Side-chain replacements in a minibinder against an OB domain-containing protein

The target is an OB domain-containing protein.

Target sequence: MASRHYRRVADRMSGAEFDAKVKARIEEWGGLLDTDAAGLLVLEAMGVDVAEWSPIAKLEENAEVSIRGEVVAVTPVREFTRQDGTKGRVVNVTVRDSTGACRVVLWDDDVELAAGGRLKVGGVLRCLDCFVRRTNFGLEVGRGKFGAVLPE

Starting binder: SKLLEEQIDKFTKKFLKILKEKKDELLLDDDYVSNYKKHKELFKYFLNENKKEYDEELSKAKNDEEMIKVLKKYFAKYFRFVVFAILVDKAKKQ

All the complexes described here are computer models, and each outcome is a prediction drawn from them, not a measurement.

The first variant makes the replacement Ala85Leu in binder helix 4, where alanine only grazes target Arg126. It is predicted to be helpful and becomes the incumbent, the design to beat. Leucine lightly touches target Leu128, Ala148 and Leu150, so it may fill a nonpolar space that alanine leaves open, though the surrounding packing also changes.

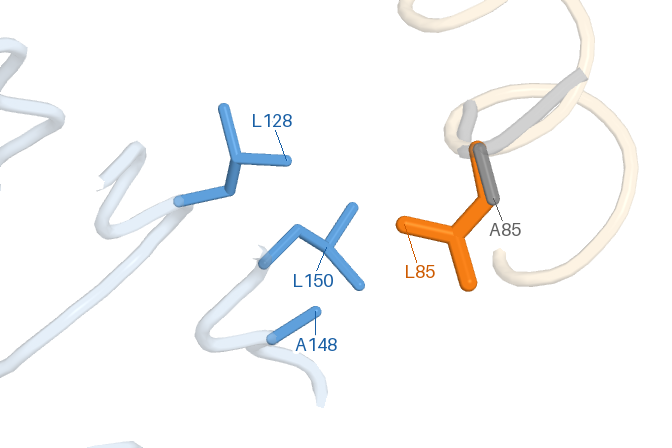
Ala85Leu, with the old side chain in gray, the new one in orange, and target Leu128, Ala148 and Leu150 in blue. In every panel, a dashed line is a polar contact in that particular model; the text counts only contacts that most of the models share.

Next come Leu42Asp and Tyr45Thr in helix 3. Leu42 has no steady partner, and Tyr45 just brushes target Asp109. The calculation favors the pair, and both are kept. The binder shifts, Asp42 forms salt bridges with target Arg118 and Arg126, and Thr45 hydrogen-bonds to Arg118 while resting against target Leu150. Acidic and small polar side chains plausibly suit these arginines, but neither replacement can be credited alone.

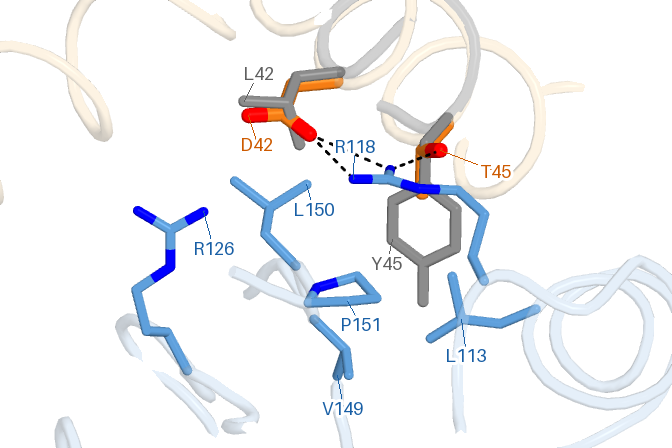
Leu42Asp and Tyr45Thr near target Arg118, Arg126 and Leu150.

Ile18Arg in helix 1 is combined with Glu49Ser in helix 3. Ile18 lies against target Trp29, while Glu49 contacts and hydrogen-bonds with target Arg143 and Val149. The variant is predicted to be harmless but no better, so the incumbent stays. Arg18 still touches Trp29 and adds a hydrogen bond to the backbone of target Glu28, and Ser49 bonds to target Asp110. Arginine's long hydrocarbon stem may stand in for isoleucine.

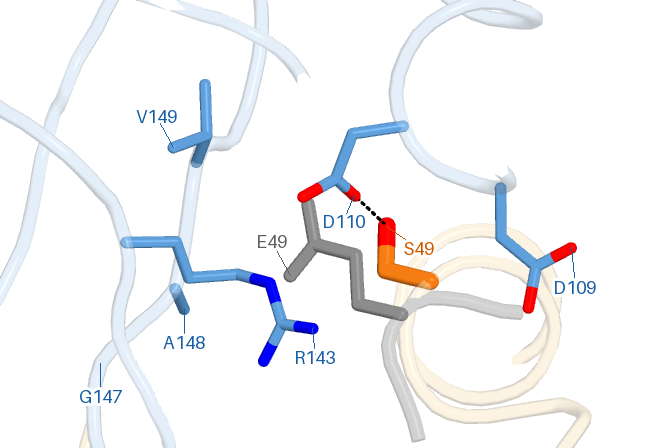
Glu49Ser with target Asp110, Arg143 and Val149.

Arg80His alters a helix 4 residue that forms salt bridges with target Asp36 and Asp129 and a hydrogen bond to the backbone of target Phe146. This is predicted to be very damaging and is dropped. Histidine hydrogen-bonds to Asp36 and touches target Ala37, but the salt bridges vanish and the binder moves. A shorter, mostly neutral ring probably cannot serve this acidic patch as arginine does.

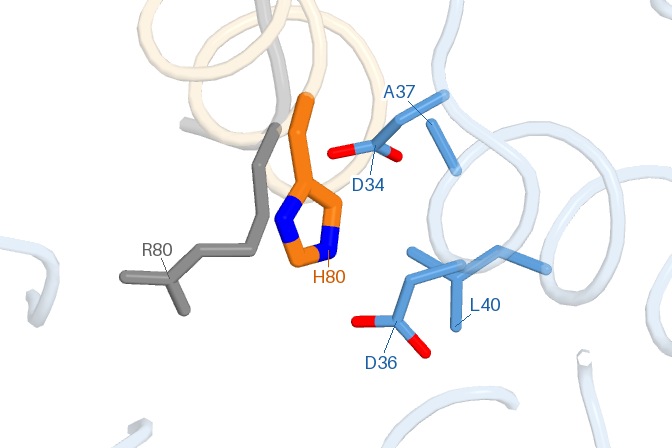
Arg80His beside target Asp34, Asp36, Ala37 and Leu40.

Another variant pairs Lys22Asp with Glu49Ala. Lys22, in helix 1, forms a salt bridge with target Glu28 and leans on Trp29, and Glu49 meets target Arg143 and Val149. The calculation strongly disfavors the pair. Asp22 has no lasting contact, and Ala49 retains only the backbone hydrogen bond to Arg143. Since a variant with serine at 49 is tolerated, suspicion falls mainly on the charge reversal near Glu28.

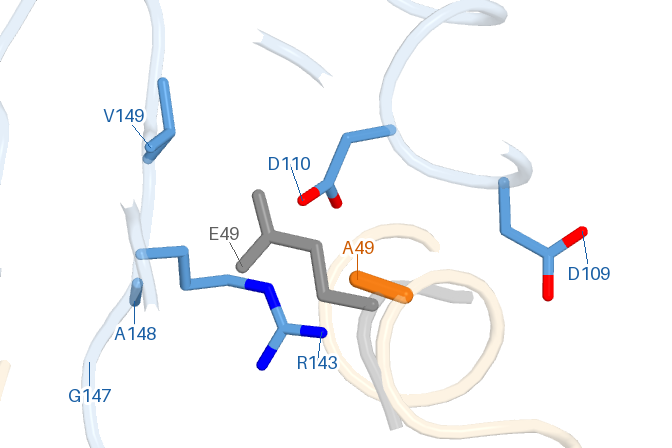
Glu49Ala with target Arg143, Ala148 and Val149.

Ile18Trp and Tyr78Ala replace the isoleucine on target Trp29 and a helix 4 tyrosine that skims target Leu150. Together they are predicted to be very harmful. Trp18 reaches target Trp29 and Leu41, but binder Lys14 loses its hydrogen bond to target Gly30, and binder Leu19 leaves Trp29. Ala78 makes no steady contact. The large ring may crowd helix 1, or the lost tyrosine may have supported the binder's fold.

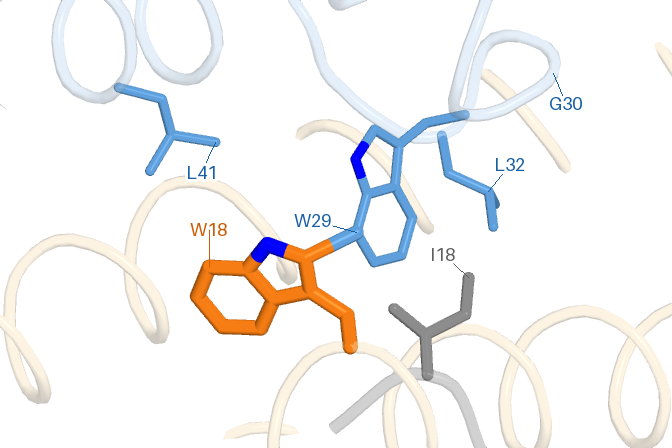
Ile18Trp among target Trp29, Gly30, Leu32 and Leu41.

In helix 4, Phe79Leu comes with Lys92Glu. Phe79 sits on target Leu32, and Lys92 has no regular partner. This variant is predicted to be advantageous and takes over as incumbent. Leu79 contacts both Leu32 and Leu33 of the target, Glu92 grazes target Trp53, and binder Phe15 regains contact with target Trp29 and Leu32. Leucine may fit this nonpolar loop more comfortably, although the charge change at 92 could also contribute.

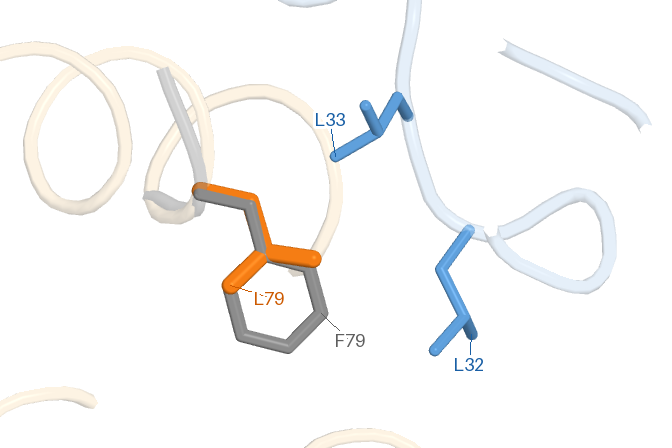
Phe79Leu against target Leu32 and Leu33.

Ser34Val changes a helix 2 residue with no steady target contact, and Val88Leu changes a helix 4 residue nestled against target Ala51, Glu52 and Trp53. The combination is heavily disfavored by the calculation. Val34 stays off the target, while Leu88 keeps Ala51 and Trp53 but loses Glu52. Binder Glu41 also loses its salt bridge to target Arg118. Leucine may be too long for this spot, though an effect of Val34 on the fold cannot be excluded.

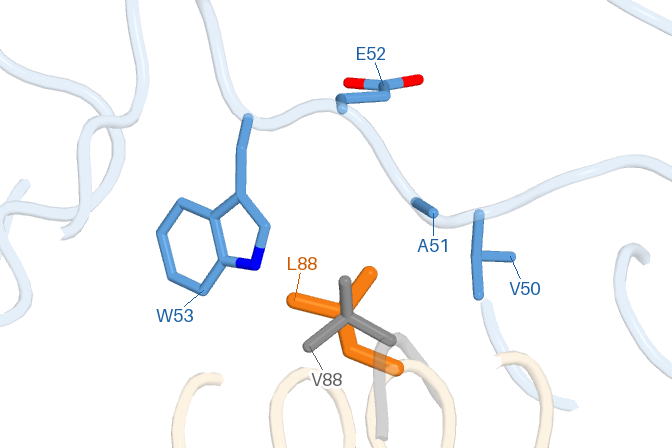
Val88Leu with target Val50, Ala51, Glu52 and Trp53.

Ile18Phe and Lys22Trp put aromatic rings at two positions that touch target Trp29, with Lys22 also paired to target Glu28. The predicted effect is severely damaging. Both rings contact Glu28 and Trp29, with Phe18 adding target Gly30 and Trp22 adding target Arg25, but the salt bridge is gone. Broader contact apparently does not make up for the lost charge pair or the added bulk.

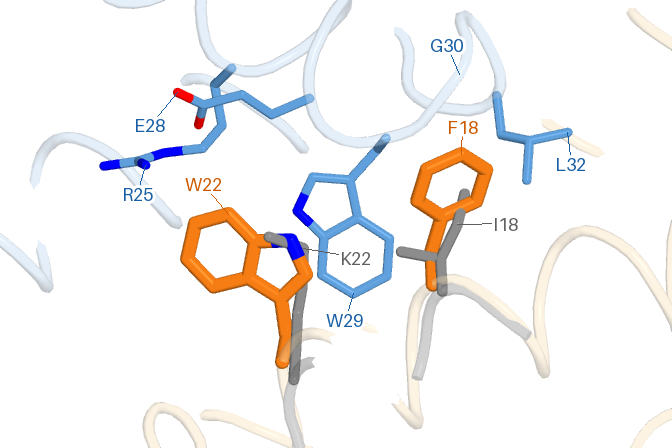
Ile18Phe and Lys22Trp near target Arg25, Glu28, Trp29 and Gly30.

Leu19Ile is tried with Glu92Ile. Leu19, in helix 1, rests on target Trp29, and Glu92 is in faint contact with target Trp53. The pair is predicted to be very harmful. Ile19 still meets Trp29, Ile92 lies against target Arg126 and Glu152, and binder Phe15 loses target Leu32. Branching near the backbone may disturb helix 1, or a nonpolar residue at 92 may suit its charged neighbors poorly.

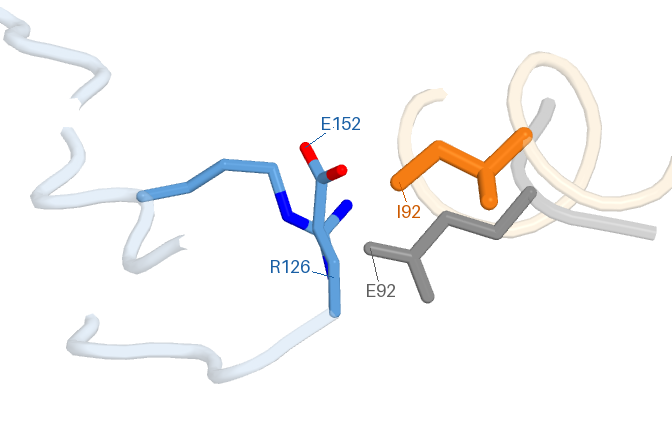
Glu92Ile beside target Arg126 and Glu152.

Ile18Thr, on its own, changes the isoleucine that lies on target Trp29. The calculation disfavors it. Threonine keeps that contact, but binder Phe15 slips off target Leu32 and binder Lys22 no longer presses against target Glu28. Threonine offers less hydrocarbon than isoleucine or the stem of arginine, which probably makes it a poorer cover for the tryptophan ring.

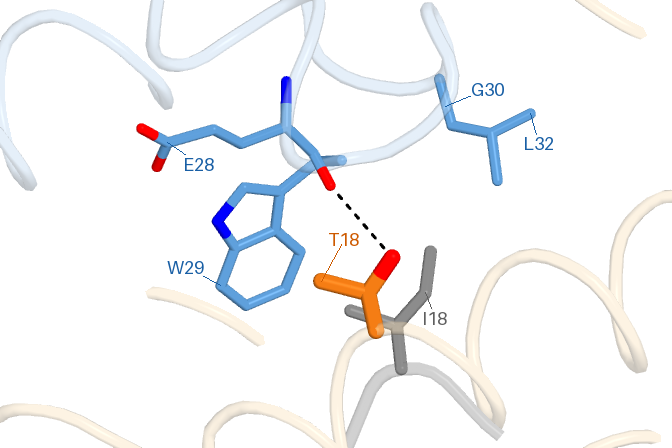
Ile18Thr with target Glu28, Trp29, Gly30 and Leu32.

Lys38Met and Phe84Asn come together. Lys38, in helix 3, hydrogen-bonds to the backbone of target Pro151 and touches Glu152, while lying near the like charges of target Arg118 and Arg126. Phe84, in helix 4, sits among target Ala51, Trp53, Ser66 and Leu128. This variant is predicted to be highly damaging. Met38 has no steady partner, Asn84 touches only target Leu40, and binder Glu41, Asp42 and Thr45 all lose their bonds to Arg118. Both the vacated nonpolar patch and the loosened helix 3 are plausible causes.

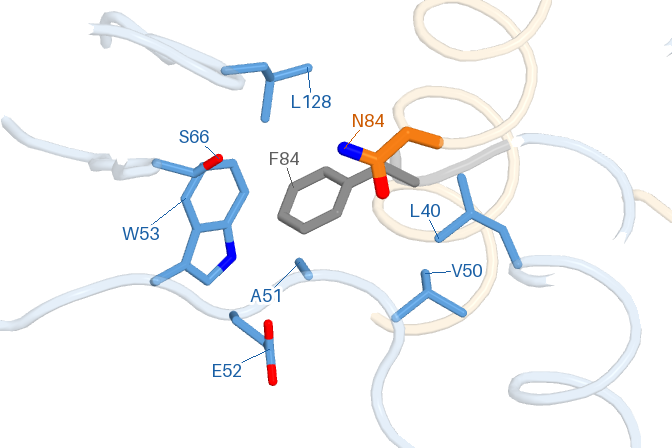
Phe84Asn with target Leu40, Ala51, Trp53, Ser66 and Leu128.

Ser34Asn and Glu49Met revisit the serine off the interface and the glutamate on target Arg143 and Val149. They are predicted to be tolerated, without gain, and the incumbent is unchanged. Asn34 finds no partner. Met49 keeps the backbone hydrogen bond to Arg143 and lies along target Arg143, Ala148 and Val149, which suggests that the charge at 49 is dispensable.

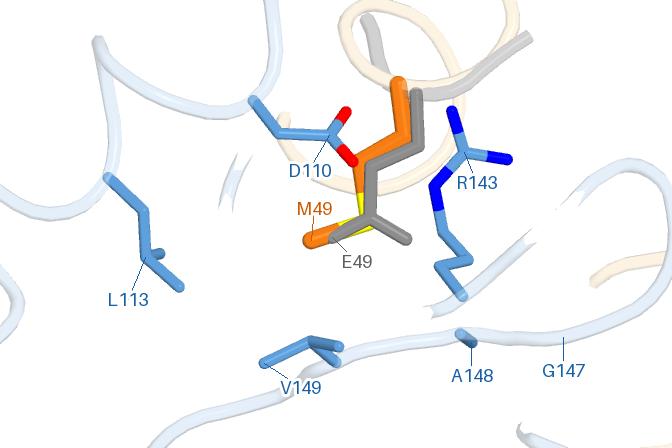
Glu49Met alongside target Arg143, Ala148 and Val149.

Lys51His accompanies Arg80His. Lys51, in helix 3, only brushes target Asp109, and in this incumbent Arg80 forms a salt bridge with target Asp36. The variant is predicted to be harmful. Each histidine hydrogen-bonds to the corresponding aspartate, and His80 also touches target Leu40. As with Arg80His alone, the missing salt bridge is the likely cost.

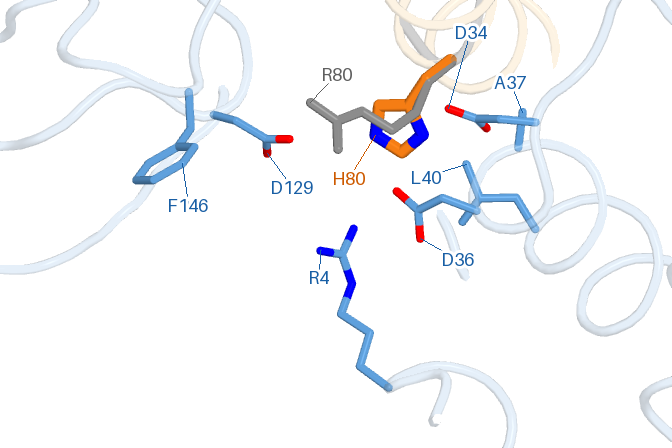
Arg80His with target Asp36, Leu40, Asp129 and Phe146.

Lys38His and Glu92Val replace the lysine that holds target Pro151 and Glu152 and the glutamate at the edge of target Trp53. The calculation strongly disfavors them. His38 has no stable contact, Val92 settles against target Arg126 and Glu152, and the binder shifts, with its Glu41 and Asp42 losing their salt bridges to target Arg118. Those bridges also break in the variant carrying Met38, so Lys38 may help position helix 3. However, Val92 resembles the earlier Ile92, and the blame cannot be divided.

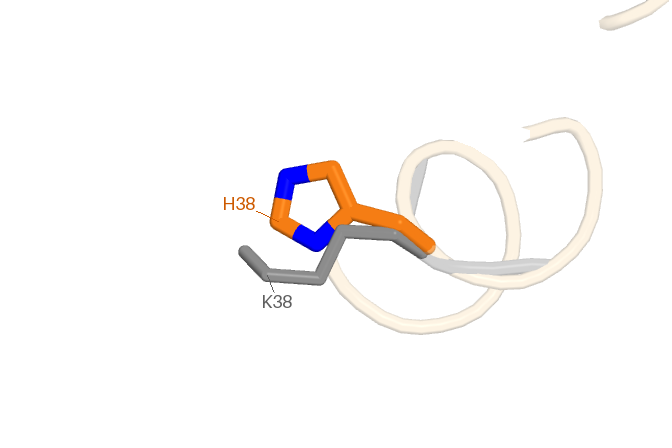
Lys38His, with no target residue near enough to be drawn.

The best design overall carries Leu42Asp, Tyr45Thr, Phe79Leu, Ala85Leu and Lys92Glu, and the calculation favors it over the start by a wide margin.

Final binder: SKLLEEQIDKFTKKFLKILKEKKDELLLDDDYVSNYKKHKEDFKTFLNENKKEYDEELSKAKNDEEMIKVLKKYFAKYLRFVVFLILVDKAEKQ

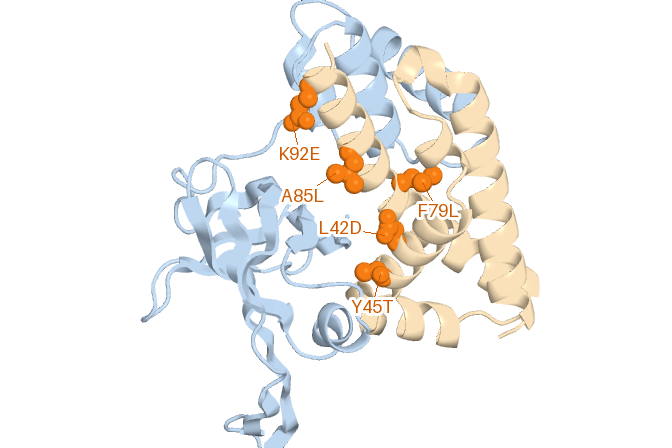
The whole final complex, with the target in pale blue, the binder in pale orange and side chains that differ from the start as orange spheres.

The predictions favor a binder whose helix 4 presents a well-fitted nonpolar face: leucine at 79 for target Leu32 and Leu33, phenylalanine at 84 and leucine at 85 for target Trp53 and Leu128, and valine at 88. Binder Val83 and Leu87 cover target Leu40 and Leu41, though neither is varied here. In helix 1, the models prefer isoleucine at 18 and leucine at 19 around target Trp29.

Around these patches they favor complementary polar groups: binder Arg80 for target Asp36, binder Lys22 for target Glu28, binder Glu41, Asp42 and Thr45 for target Arg118, and binder Lys38 for the backbone of target Pro151. Position 49 appears permissive. The clearest things to avoid are histidine at 80 and threonine at 18, each disfavored on its own. Paired replacements also argue, less certainly, against aromatic rings at 18, a longer side chain at 88, a small polar one at 84, nonpolar residues at 92, and giving up the lysines at 22 and 38.